Mutating a minibinder against the recombinase XerD

The target is the bacterial integrase and recombinase XerD, possibly a single domain of it.

Target sequence: MQNFRLGELLEKMLYNEKARGISQKTLKKHHKFLKRFFEFLKKEQIYFLEDVKSKSIREFMLMKLDEGCAKTYVNSHLRSIRAYFKYCARRHI

Starting binder, 90 residues: MKEEKEEKKEEKEKEAFEAEIDELEKELEELIEDFDDGNPAWAIFLLIIVEWLEYLKEESSDDPDDYKEFVDEFISEIKDEIEEFKEEFK

Predicted starting complex, target first:
């Protein structure tokens, strides 16, 4: 499968994390942070996983910082986002 | 002069801190080149780390004491994640 839409694997990733024993509180946090990231990319007209670039990632980070988010809070978003792409990578996409 | 000596010491410490980040980024970029063609999700995973490191390096120039502890903890965390991926993907 060459064209995975962004967020297509979100529910499967959350189910897998739940099966691994991740708390419901953490799962809700992942869901919230990842939706913010995907909505940002959608506004940038990025709809497919392969279209995510360094610039898109940097602009998201800067947007959160400009909103006044502490670096620890931004880092928490990035941790959730890394978890999603790690899951996607394991699915070999 | 005492003030001048302290500035040279601080400059040397800043250079060592930035060199540590630069070395890690070089390792990450080599990994990205290995997987960019075959696994874009993993390349994106690594790019997230690189972009955050670049930001933290730039901001540490303005407030090095506050950022150094944060960056050291972040580097420790991502080194564990990178080793996990290397074992999984060779």
């Amino acid at each position: 499968m060459q064209n995975f839409r962004l967020g297509e694997l979100l529910e499967k990733m959350l189910y897998n994390e739940k099966a691994r024993g991740i708390s419901q509180k953490t799962l809700k946090k992942h869901h919230k942070f990842l939706k913010r990231f995907f909505e940002f990319l959608k506004k940038e007209q990025i709809y497919f996983l392969e279209d995510v670039k360094s610039k898109s990632i940097r602009e998201f980070m800067l947007m959160k910082l400009d909103e006044g988010c502490a670096k620890t809070y931004v880092n928490s978003h990035l941790r959730s986002i890394r978890a999603y792409f790690k899951y996607c990578a394991r699915r070999h996409i | 002069m005492k003030e001048e000596k302290e500035e040279k010491k601080e400059e040397k410490e800043k250079e060592a801190f930035e060199a540590e980040i630069d070395e890690l980024e070089k390792e990450l970029e080599e990994l990205i080149e290995d997987f960019d063609d075959g696994n874009p999700a993993w390349a994106i995973f690594l790019l997230i780390i690189v972009e955050w490191l670049e930001y933290l390096k730039e901001e540490s120039s303005d407030d090095p004491d506050d950022y150094k502890e944060f960056v050291d903890e972040f580097i420790s965390e991502i080194k564990d994640e990178i080793e996990e991926f290397k074992e999984e993907f060779k």

All structures and effects on binding described here are predicted by computation, not measured.

The first round introduces E51D and D66E into the starting binder, our initial template, and the calculation strongly disfavors the pair. E51, in the binder's second helix, lies against target S54, I57 and M61 and forms a salt bridge with R58. Aspartate, one carbon shorter, only rests against R58. In the third helix, D66 loses its salt bridge to target K71 on becoming glutamate. Both mutations conserve charge, so side-chain length probably matters, though either could be responsible.

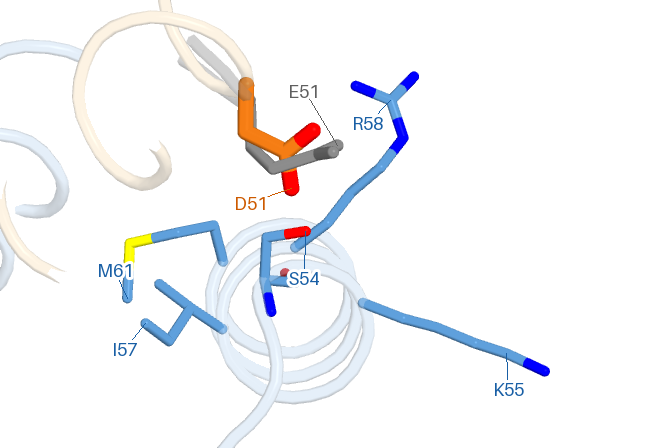
E51D near target S54, I57, R58 and M61, with the old side chain in gray, the new one in orange and target residues in blue. Dashes in these pictures mark polar contacts in a single prediction; the discussion ignores those that don't recur across predictions.

Round 2 tests F89V, which the calculation neither favors nor disfavors. The phenylalanine, at the end of the third helix, only grazes target A89, and valine makes no lasting contact. There seems to be little here to lose. The template is unchanged.

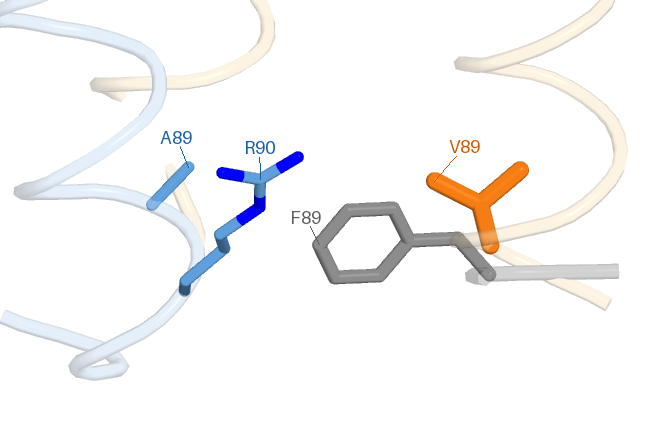
F89V beside target A89 and R90.

Round 3 combines E77W and E88T and is strongly disfavored. These third-helix glutamates pair with target arginines, E77 with R79 and R82, and E88 with R90. Neither tryptophan nor threonine carries a charge, and the variant cannot be placed reliably on the target. The loss of acids facing a basic surface is a plausible cause.

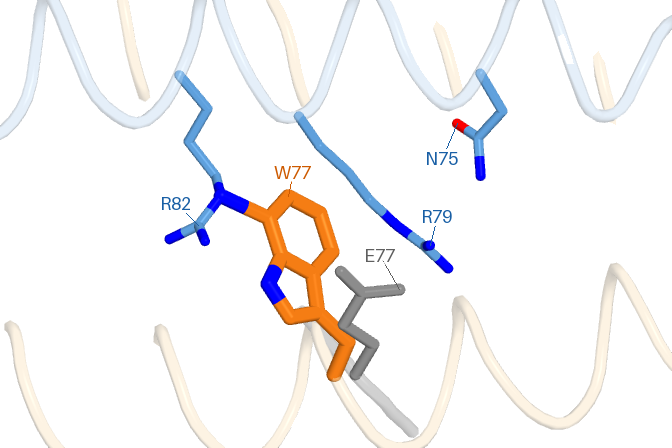
E77W with target N75, R79 and R82.

In round 4, A41V and E81D are together strongly disfavored. A41, early in the second helix, sits among target L49, F85, C88 and A89. The branched valine trades F85 for I93, while D81, in the third helix, keeps the salt bridge to target R82 and adds one to K86. However, the binder shifts, and its I44 leaves target L49 and V52 while its I48 leaves L78. The added ion pair apparently cannot offset the disturbed hydrophobic packing.

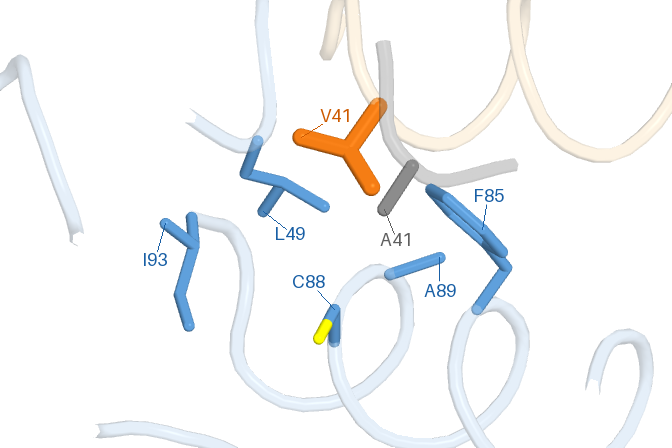
A41V among target L49, F85, C88, A89 and I93.

Round 5 makes the single mutation F74I, and the calculation disfavors it. F74, in the third helix, only brushes target N75 and R82, whereas isoleucine settles against N75. Yet binder I48, I49 and E51 lose their packing with target L78, R82 and M61, respectively. The ring may support neighboring side chains more than it grips the target.

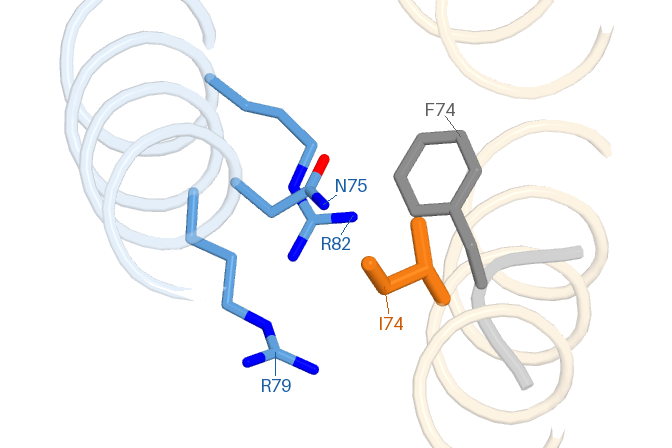
F74I near target N75, R79 and R82.

F70D, in round 6, is also disfavored. One helical turn from F74, this ring covers target K71, T72 and N75. Aspartate replaces that broad contact with a hydrogen bond to T72, and the same second-helix contacts are lost as in round 5. Even polar target residues offer surface for packing, which a small acid probably covers poorly.

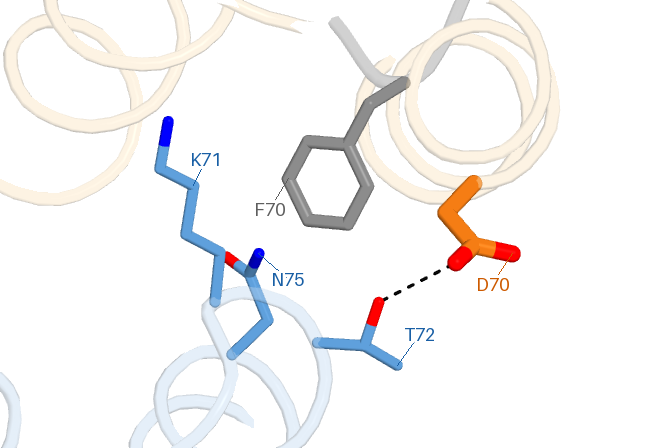
F70D with target K71, T72 and N75.

Round 7 introduces E59K, which is favored by the calculation. Neither glutamate nor lysine at this second-helix position touches the target consistently, so the contacts do not explain the gain. One possibility is that lysine eases charge repulsion within a very acidic binder. The E59K variant becomes the template.

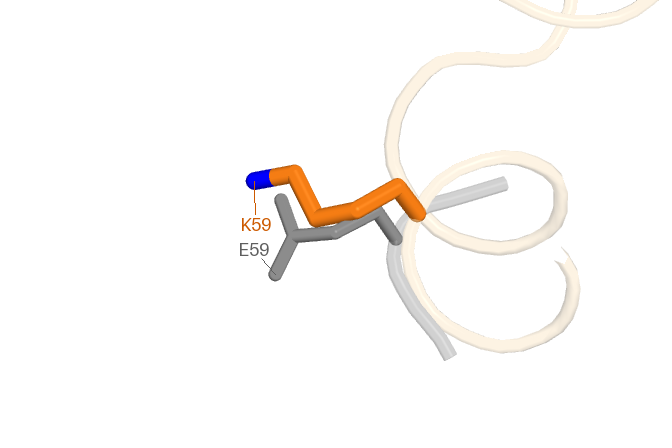
E59K, with no target residue close enough to be drawn.

Round 8 pairs A41Y with I48F, and the result is strongly disfavored. Tyrosine leaves target C88 and A89, lying instead against L49, E50, F85 and I93. I48, in the middle of the second helix, fits among target I57, L78, I81, R82 and F85. Phenylalanine gives up the last three and turns toward S54, R58 and M61, and the binder shifts. Enlarging both residues may prevent the helix from seating as before, but this round cannot separate their effects.

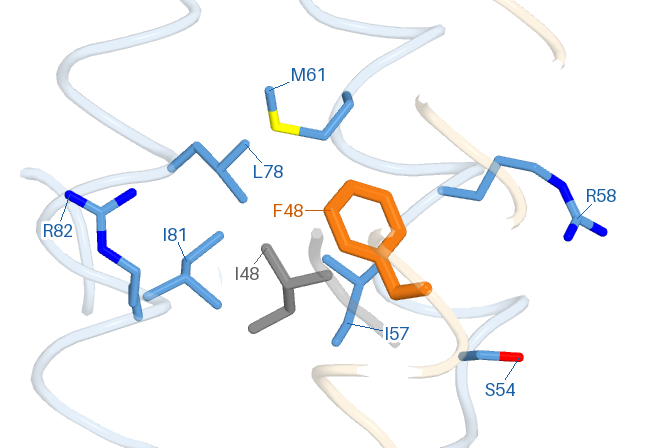
I48F among target S54, I57, R58, M61, L78, I81 and R82.

The mutation in round 9 is G38M, and it is disfavored. Neither residue makes steady target contact from this loop, but nearby binder P40 loses its hold on target L49 and I93. Glycine allows backbone angles that other residues resist, and the turn into the second helix may depend on that freedom.

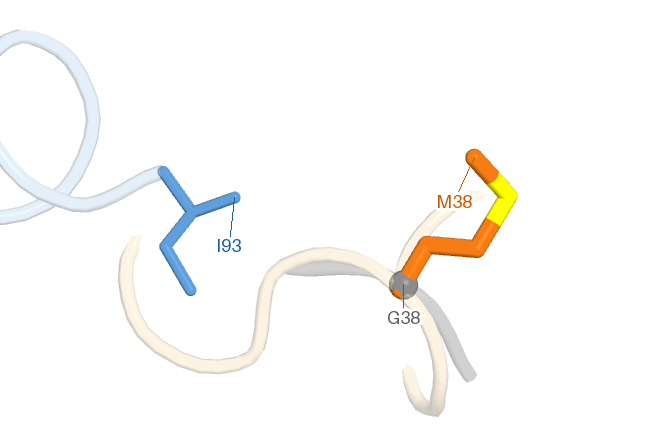
G38M near target I93.

Round 10 brings N39Y and A41Y, a combination the calculation favors. Loop residue 39 gives up its contact with target A89. Y41 keeps the alanine's contacts with target L49, C88 and A89 and extends to F4, E50, F85 and H92. It also hydrogen-bonds to N3 and to the backbone of Q2 and F4. Binder P40 and I44 release target L49, and I44 picks up E50.

Tyrosine appears well suited to this site, with a ring to fill the hydrophobic pocket and a hydroxyl to reach the target's N-terminal loop. It did not make these hydrogen bonds in round 8, however, so its surroundings matter, and a contribution from N39Y cannot be excluded. Both mutations join E59K in the template.

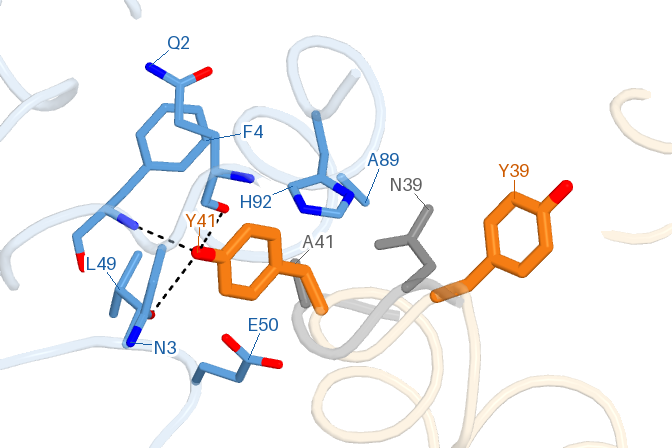
A41Y and N39Y with target Q2, N3, F4, L49, E50, A89 and H92.

Round 11 tries I48F alone, and the calculation shows no clear preference. The ring again exchanges target I81, R82 and F85 for S54, R58 and M61. As the binder shifts, Y41 loses its backbone hydrogen bonds, while binder Y39 and W42 find target A89 and R82. Gains and losses seem to cancel, and the template keeps isoleucine.

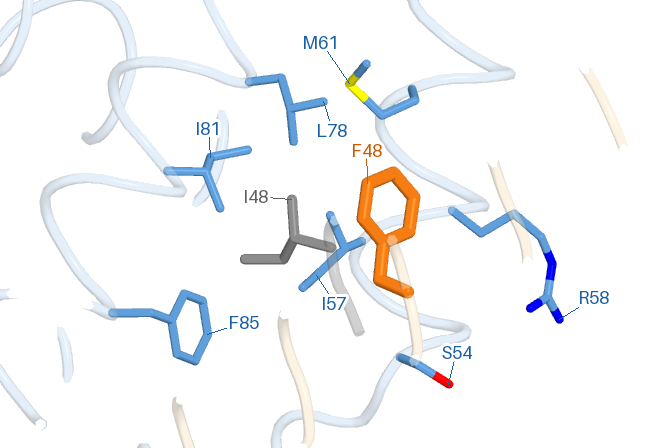
I48F with target S54, I57, R58, M61, L78, I81 and F85.

In round 12, the binder receives E84L and F85I, which are strongly disfavored together. Both lie in the third helix, where E84 forms a salt bridge with target K86 and the binder's F85 has no steady target partner. No dependable binding arrangement emerges for the variant. The cause could be the missing charge, altered packing within the binder, or both.

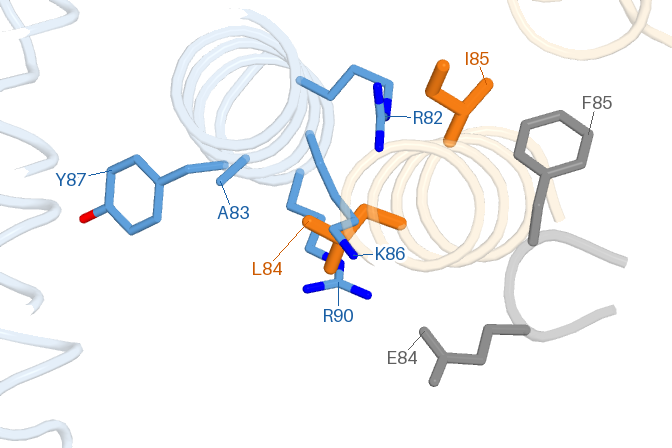
E84L and F85I, laid onto the template's pose, near target R82, K86, Y87 and R90.

Round 13 tests I44L, and the calculation disfavors it. I44, a turn beyond Y41, rests on target E50, V52 and F85. Leucine keeps V52 and F85 but moves from E50 toward K53 and S54, and Y41 loses its hydrogen bonds to the target backbone. Since the two residues are isomers, shape is the likely issue: isoleucine may hold this end of the helix where the tyrosine can reach its partners.

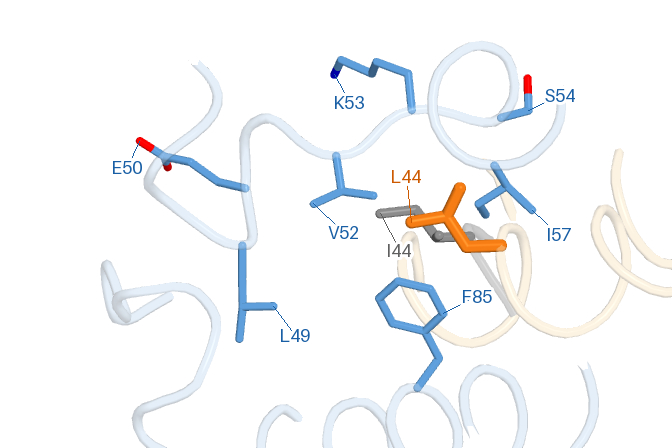
I44L with target E50, V52, K53, S54 and F85.

L47Q and F74I, combined in round 14, are strongly disfavored. L47, in the second helix, skims target S54 and I57, and the polar glutamine skims only S54. I74 again meets target N75, while binder Y41 loses its packing and hydrogen bond with F4. F74I was already disfavored alone, so the cost of L47Q remains uncertain.

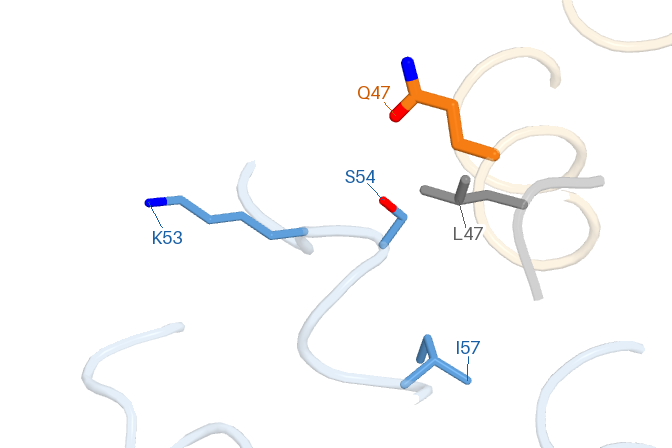
L47Q beside target K53, S54 and I57.

Round 15 makes I44T and F45L, and the calculation disfavors this variant. The smaller, polar threonine lets go of target E50 and V52, touching K53 and F85. Leucine preserves the contacts of F45 with target R82 and K86 and adds F85. Y41 loses its backbone hydrogen bonds, as it did with I44L, which suggests a problem at position 44 without clearing F45L.

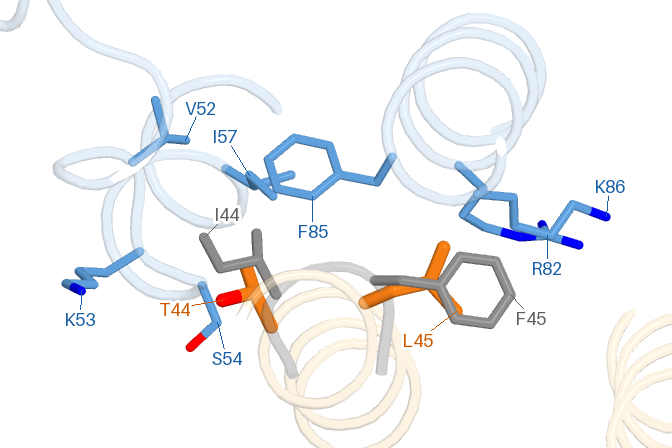
I44T and F45L with target V52, K53, R82, F85 and K86.

Round 16 applies F74I alone to the current template, where it is strongly disfavored. Although the phenylalanine makes only glancing contact with target N75 and R82, its replacement leaves the position of the whole binder uncertain. This agrees with the structural role inferred in round 5 and shows that light contact does not make a residue dispensable.

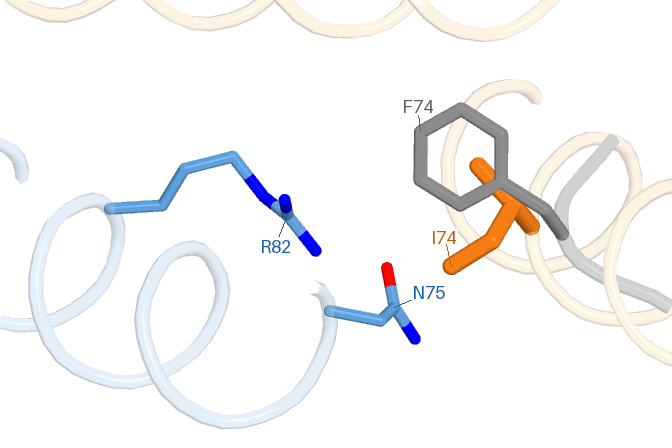
F74I, laid onto the template's pose, near target N75 and R82.

Round 17 joins I48F with E84L, and the calculation strongly disfavors them. The mutations replace the isoleucine seated against target I57, L78, I81, R82 and F85 and remove the acid paired with K86. No reliable complex is predicted. Because I48F alone was neutral on this template, suspicion falls on E84L, either by itself or in combination with the larger ring.

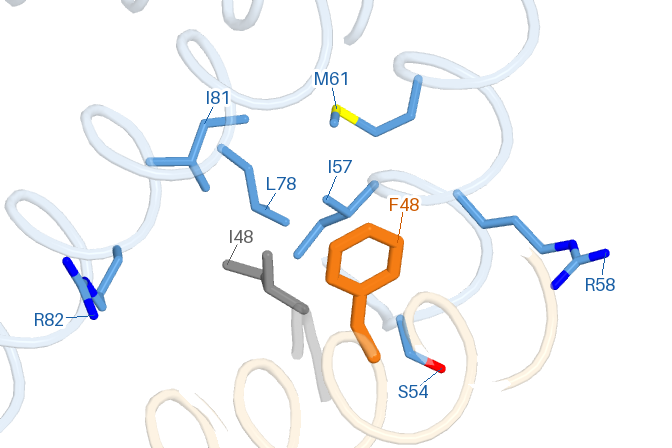
I48F with target I57, R58, M61, L78, I81 and R82.

In round 18, I44L is accompanied by E73A, and the pair is disfavored. Position 73, in the third helix, makes no steady target contact as either residue. Leucine again slides from target E50 toward K53, and Y41 loses its hydrogen bonds to Q2 and F4, gaining one to the backbone of E50. The outcome resembles that of I44L alone, so E73A seems to change little.

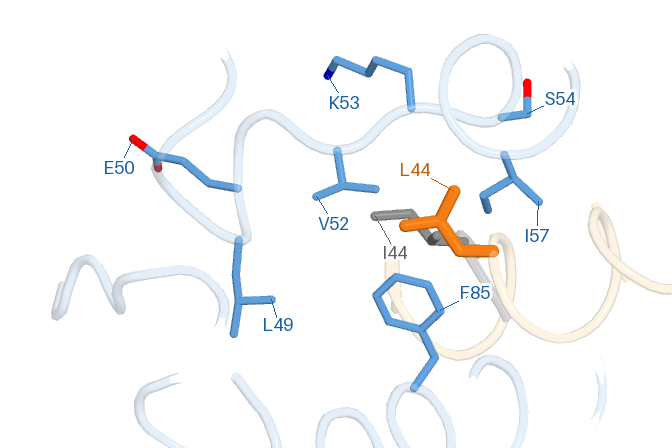
I44L among target L49, E50, V52, K53 and F85.

The best design overall is the template from round 10. It carries N39Y, A41Y and E59K, has a confidently modeled interface, and is predicted to bind better than the starting binder.

Final sequence: MKEEKEEKKEEKEKEAFEAEIDELEKELEELIEDFDDGYPYWAIFLLIIVEWLEYLKEKSSDDPDDYKEFVDEFISEIKDEIEEFKEEFK

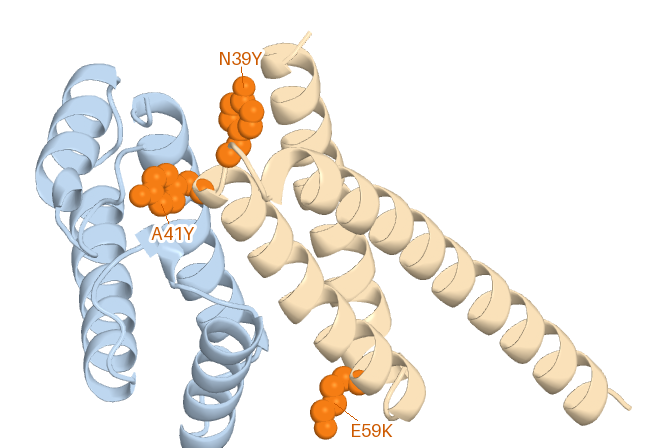
The final complex, with the target in pale blue, the binder in pale orange and side chains that differ from the start as orange spheres.

For this target, the predictions favor a hydrophobic second helix flanked by acidic residues. Tyrosine at binder position 41, in the company of Y39, fills the pocket around target L49, F85 and C88 and hydrogen-bonds to the N-terminal loop. Isoleucine is preferred at 44, and at 48 phenylalanine offers no advantage over it. Binder F45, W52 and Y55 extend this face over target R82, L78 and M61, though W52 and Y55 were never varied. In the third helix, the predictions favor phenylalanine at 70, over target K71, T72 and N75, and at 74.

Around this core, the favored designs keep binder E51 opposite target R58, and E77, E81, E84 and E88 opposite R79, R82, K86 and R90. The evidence for these acids comes from paired mutations, so their individual worth is uncertain. Away from the contacts, glycine is preferred at 38 and lysine at 59. The predictions argue against removing or shortening the interface acids, replacing the rings at 70 and 74, and reshaping position 44 in ways that draw Y41 from the target backbone.